# Substitutions in a minibinder against an AlpA family regulator

A phenylalanine on a strand of the target is the landmark of this site, with acidic side chains and the chain's N-terminal loop nearby. The target is an AlpA family transcriptional regulator from Actinomycetes, and the binder is a helical miniprotein of 92 residues. Every structure and binding effect described here is predicted by computation, and none is measured.

Target sequence: MSRHLMGAGEIAKRLGLSRQRVQQLAERDDWPEPFDELAMGRVWLISDIEAWIQRQRIEQRSGEPPPET

Starting binder sequence: SPSLSGAERREARRAIRAVFGRHARRERRARRRGVRRRAVPPLSPRAIRENLAAAMELIREGNFEAGAANLLLVSLSSPRAKRDFLRWLRRQ

At the start, the binder's Leu72, Leu73 and Leu76 rest against the target's Phe35. Binder Arg22 and Arg26 form salt bridges with target Asp36, and binder Arg38 with target Asp48. Each variant is built on and compared with the reference, the best design so far. Substituted positions always belong to the binder.

## 1. Positions 19, 38 and 72

The predicted effect of leucine in place of Val19, asparagine in place of Arg38 and alanine in place of Leu72 is a reduction in binding. In the reference, Val19 grazes the target's Asp36 and Leu38, Arg38 pairs with its Asp48, and Leu72 leans on its Phe35. The variant has no reliable pose. Lost charge and lost nonpolar surface are both plausible causes, but cannot be separated here.

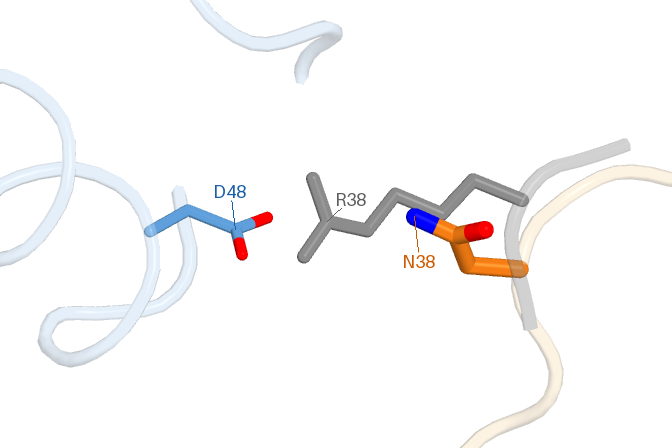
Asparagine (orange) in place of Arg38 (gray) near target Asp48 (blue), with the variant laid onto the reference pose. Throughout, dashed lines are the polar contacts of just the one model drawn; the text follows the consensus of the predictions, so the two can differ.

## 2. Position 54

With isoleucine in place of Ala54, the binder may well bind about as before, by prediction. Alanine on the second helix only brushes the target's Arg3, whereas isoleucine packs against it. The extra contact brings no clear benefit, so the reference stays.

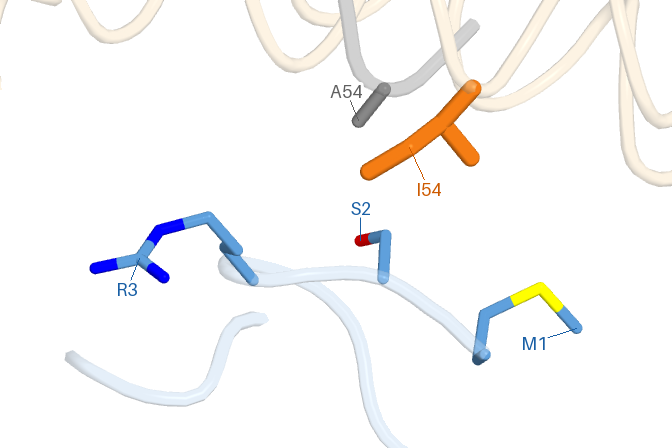
Isoleucine in place of Ala54, with target Met1, Ser2 and Arg3.

## 3. Position 69

The predicted affinity with tyrosine in place of Ala69 is compromised. This alanine, on the third helix, lies in light contact with the target's Leu5, Phe35 and Leu38. With tyrosine, the binder cannot be placed confidently. The surroundings are nonpolar, but probably too cramped for a ring.

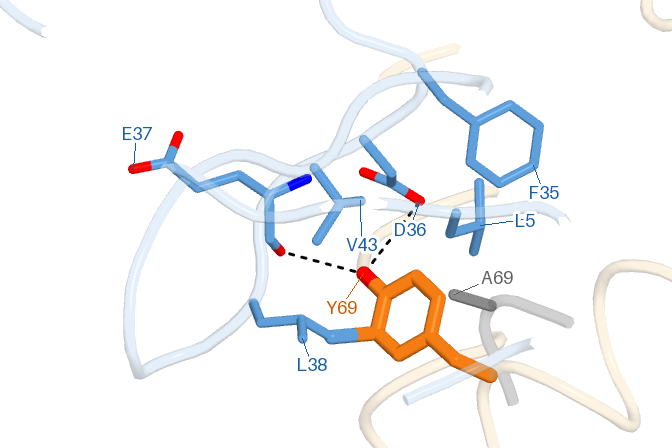
Tyrosine in place of Ala69, among target residues including Leu5, Phe35 and Leu38.

## 4. Position 38

Swapping in lysine in place of Arg38 is expected to give a stronger binder. Both side chains reach from a loop to form a salt bridge with the target's Asp48, so the contacts do not explain the gain. Lys38 is carried into the new reference.

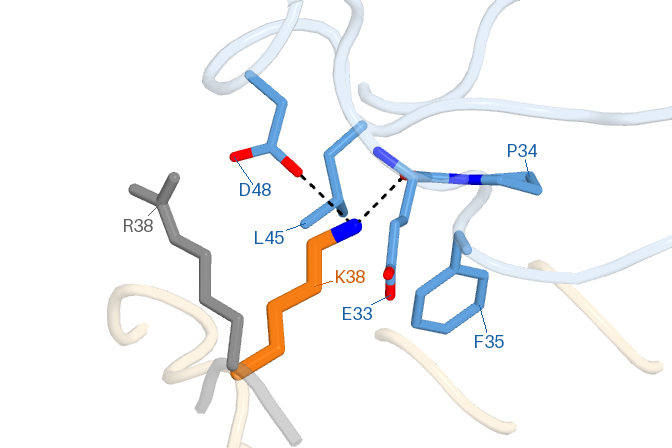
Lysine in place of Arg38, with target Phe35, Leu45 and Asp48.

## 5. Position 66

If aspartate goes in place of Ala66, the reference is predicted to remain the better binder by far. Alanine on the third helix sits against the target's Met1, and the variant yields no dependable pose. A carboxylate is costly to strip of water and is a poor helix former, and either could matter beside this nonpolar part of the target.

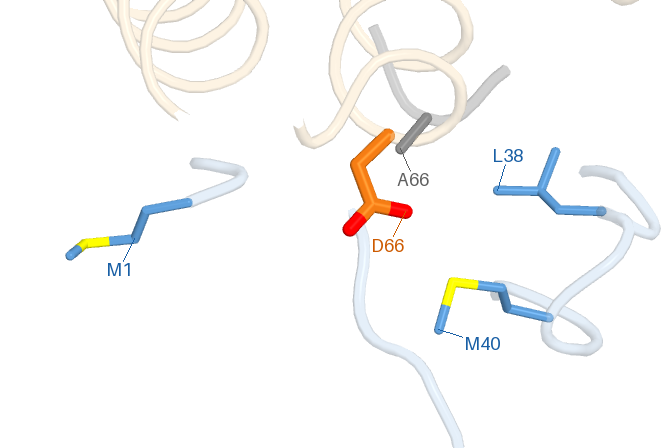
Aspartate in place of Ala66, with target Met1, Leu38 and Met40.

## 6. Position 70

The computed effect of tyrosine in place of Asn70 is a large improvement in binding. Asparagine on the third helix makes a hydrogen bond to the target's Ser2. Tyrosine instead packs against the target's Arg3 and Leu5 and hydrogen-bonds to the Leu5 backbone. A broad ring with a polar tip seems well suited to a loop that offers both side-chain carbon and backbone partners.

Elsewhere, binder Asn63 gains contact with target Met40, while binder Leu73 loses target His4. Tyr70 joins Lys38 in the reference.

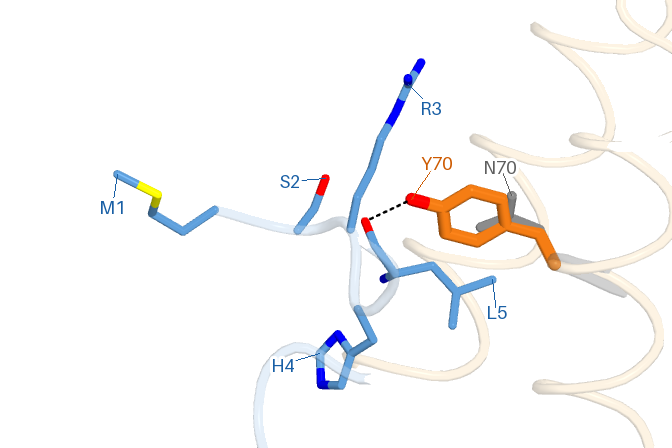
Tyrosine in place of Asn70, along the target's Met1 to Leu5.

## 7. Positions 43, 69 and 76

With lysine in place of Leu43, valine in place of Ala69 and histidine in place of Leu76, the binder is predicted to bind far less avidly. The original residues pack against the target's His4, Leu38 and Phe35, respectively, and no trustworthy pose survives their replacement. The leucines give way to more polar groups and valine adds branching close to the helix backbone, so any of these could contribute.

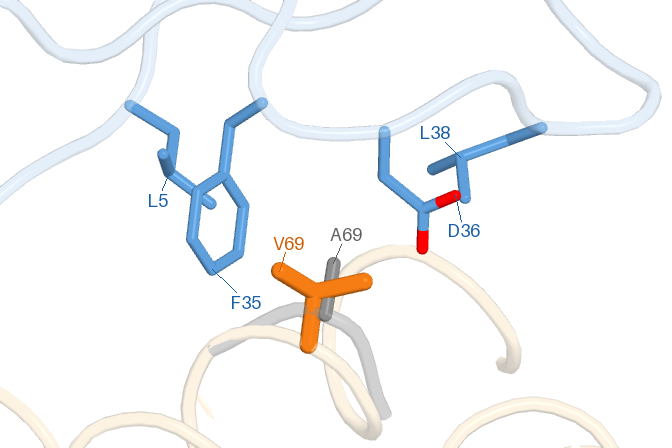
Valine in place of Ala69, with target Leu5, Phe35, Asp36 and Leu38.

## 8. Positions 19, 38 and 50

Predicted affinity falls with glycine in place of Val19, asparagine in place of Lys38 and lysine in place of Glu50. Glycine gives up valine's faint contact with the target's Asp36 and Leu38. Asn38 still reaches the target's Asp48, but packing and a hydrogen bond replace the salt bridge. Lys50 packs against the target's Ser2, which glutamate only skims.

Binder Leu73 regains target His4, while binder Val40 and Asn63 lose target Leu45 and Met40, respectively. The missing charge pair may matter, as may glycine loosening the first helix, but neither is isolated.

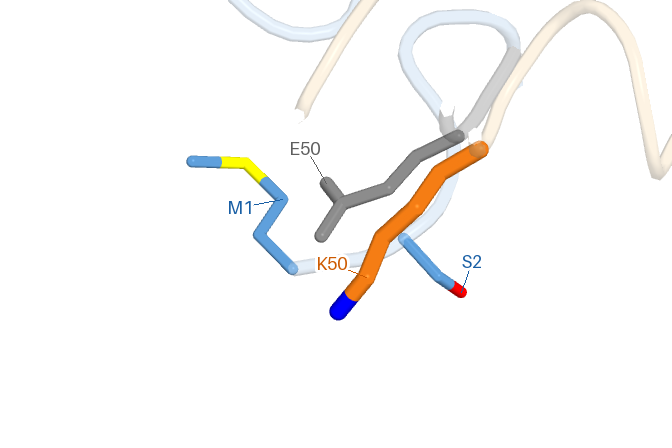
Lysine in place of Glu50, with target Met1 and Ser2.

## 9. Positions 26, 54 and 70

Swapping in isoleucine in place of Arg26, glutamate in place of Ala54 and tryptophan in place of Tyr70 leaves a much weaker predicted binder. Arg26 normally bridges to the target's Asp36 and hydrogen-bonds to its Phe35 backbone, while Ala54 and Tyr70 lie against its N-terminal loop. The variant's placement is uncertain. Isoleucine cannot make arginine's polar bonds, and tryptophan is bulkier than tyrosine and lacks its hydroxyl, but the share of each substitution is unknown.

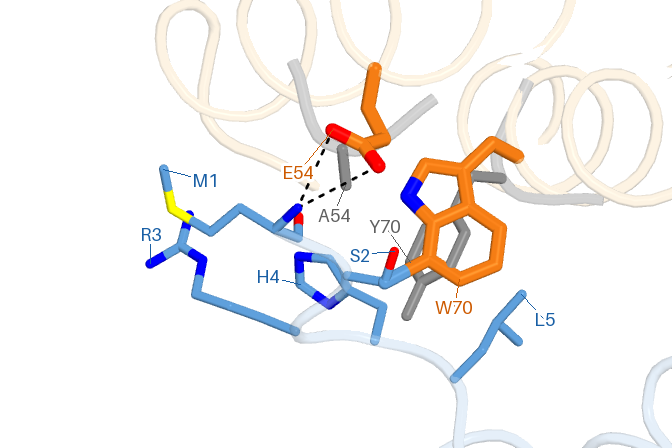
Tryptophan in place of Tyr70 and glutamate in place of Ala54, beside the target's Met1 to Leu5.

## 10. Position 69

If leucine goes in place of Ala69, the variant is expected to fall far short of the reference as a binder. Alanine now packs against the target's Leu38, and with leucine no convincing pose emerges. Since leucine is nonpolar and favors helices, size is the likelier problem.

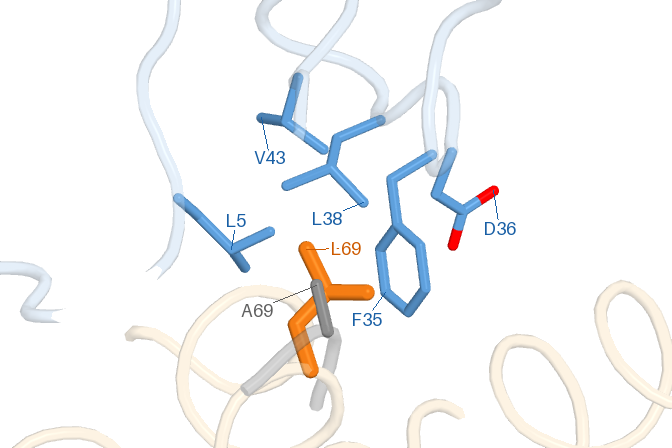
Leucine in place of Ala69, near target Leu5, Phe35, Leu38 and Val43.

## 11. Position 69

The modelled effect of methionine in place of Ala69 is a large reduction in binding. Again alanine's fit against the target's Leu38 gives way to an unresolved pose. Even a flexible, unbranched chain is not accommodated. Together with the tyrosine, valine and leucine variants, this suggests that the helix lies too close to the target here for much more than a methyl group.

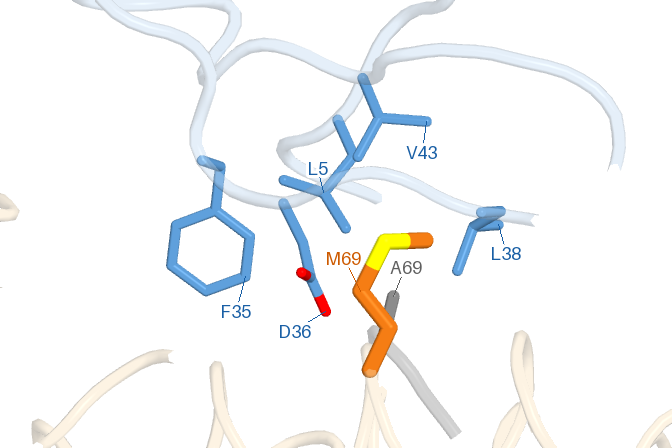
Methionine in place of Ala69, near target Leu5, Phe35, Leu38 and Val43.

## 12. Positions 41, 51 and 57

With valine in place of Pro41, serine in place of Asn51 and tyrosine in place of Glu57, the binder is expected to hold the target far less tightly. Valine loses proline's slight contact with the target's Ser47. Asn51 hydrogen-bonds to the target's Ser2 and His4 backbone and also bonds to and packs against the His4 side chain, whereas the shorter serine hardly reaches His4. Tyr57 trades glutamate's salt bridge with target Arg3 for packing on target Met1.

Binder Glu50 gains a hydrogen bond to target His4, but binder Leu43, Ala54 and Ala69 all lose packing. A looser hold on the N-terminal loop is a reasonable explanation, though no single substitution can be blamed.

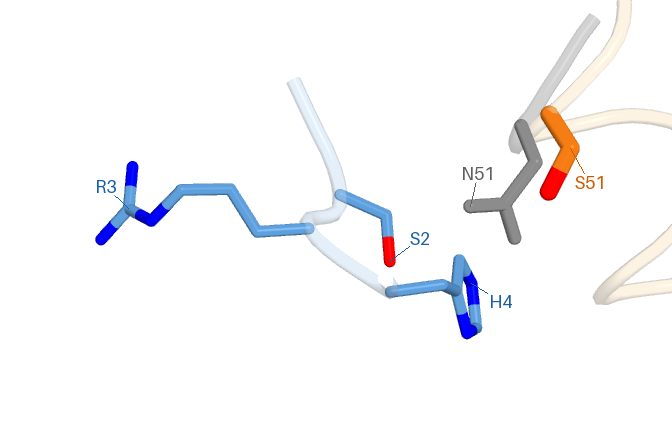
Serine in place of Asn51, with target Ser2, Arg3 and His4.

## 13. Position 72

The predicted affinity with isoleucine in place of Leu72 is severely compromised. Leucine packs against the target's Phe35, while its isomer leaves the binder without a credible pose. Size and hydrophobicity hardly change, so shape probably matters: isoleucine branches nearer the backbone and may fit the ring or the helix less well.

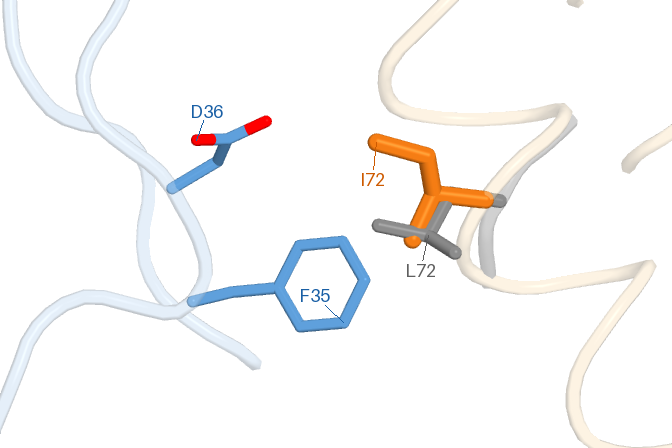
Isoleucine in place of Leu72, with target Phe35 and Asp36.

## 14. Position 11

Swapping in arginine in place of Glu11 leaves a roughly equal binder in the prediction. Neither side chain on the first helix makes lasting contact with the target, which probably explains why charge reversal is tolerated. Binder Leu73 picks up target His4 and binder Ala69 loses target Leu38, with no clear net effect. The reference keeps Glu11.

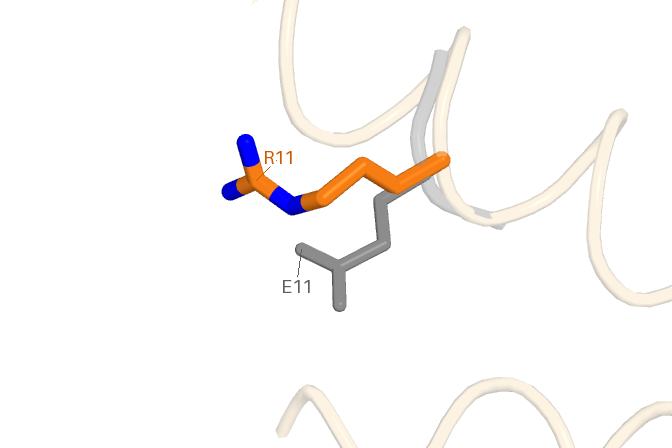
Arginine in place of Glu11, with no target residue near enough to be drawn.

## 15. Position 73

If alanine goes in place of Leu73, the reference is predicted to bind far better than the variant. Leucine spans the target's Leu5 and Phe35, linking the N-terminal loop to the strand. With alanine the pose becomes unreliable, presumably because a methyl group leaves that nonpolar space unfilled.

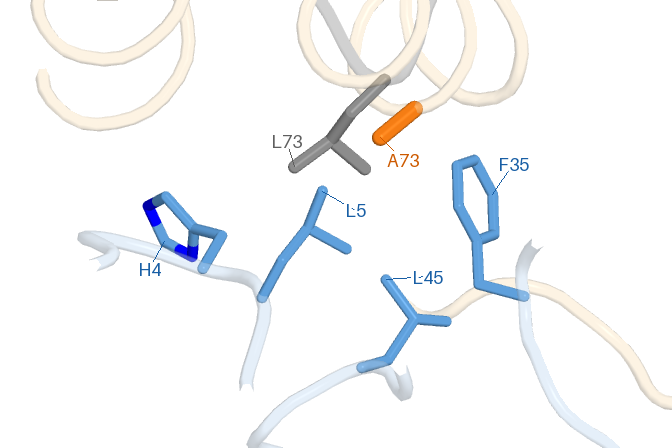
Alanine in place of Leu73, with target His4, Leu5, Phe35 and Leu45.

## 16. Positions 5, 52 and 66

The predicted effect of threonine in place of Ser5, alanine in place of Leu52 and leucine in place of Ala66 is an improvement in binding. Positions 5 and 52 have no persistent target contact before or after. Ala66 only grazes the target's Leu38, whereas leucine packs against both Leu38 and Met40, and binder Asn63 loses its contact with that methionine.

Better nonpolar coverage is a plausible source of the gain and fits the poor result with aspartate, although leucine is never tested alone. All three substitutions are carried forward.

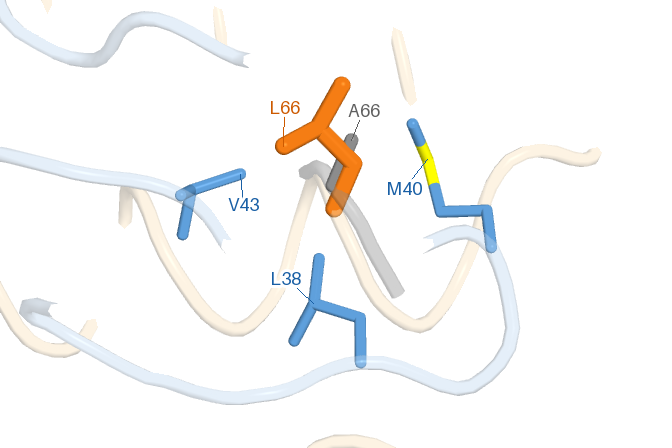
Leucine in place of Ala66, with target Leu38, Met40 and Val43.

## The final design

Variant 16 is the best design overall, with a confidently modelled interface and far better predicted binding than the start. It carries the substituted residues Thr5, Lys38, Ala52, Leu66 and Tyr70.

Final binder sequence: SPSLTGAERREARRAIRAVFGRHARRERRARRRGVRRKAVPPLSPRAIRENAAAAMELIREGNFELGAAYLLLVSLSSPRAKRDFLRWLRRQ

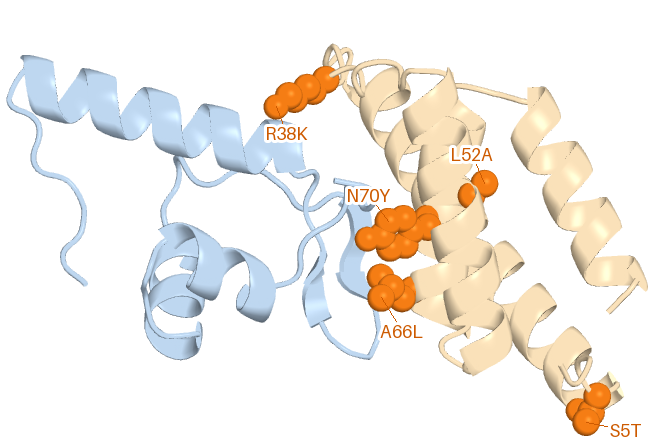
The final complex, with the target pale blue, the binder pale orange and side chains that differ from the start as orange spheres.

## What this target wants from a binder

The predictions favor a closely fitted third helix over the target's Leu5, Phe35, Leu38 and Met40. Binder positions 72 and 73 want leucine, and position 69 wants alanine. Leucine also appears to suit positions 66 and 76, on evidence from combined substitutions.

At the target's N-terminal loop, they favor tyrosine at binder position 70, which combines packing with a backbone hydrogen bond. Binder Asn51 and Glu57 supply polar contacts there that seem worth keeping. The target's acidic residues pair with basic partners: binder Arg22 and Arg26 at Asp36, and binder position 38 at Asp48, where lysine is preferred to arginine.

The predictions argue against added bulk at binder position 69, aspartate at 66, isoleucine at 72 and alanine at 73.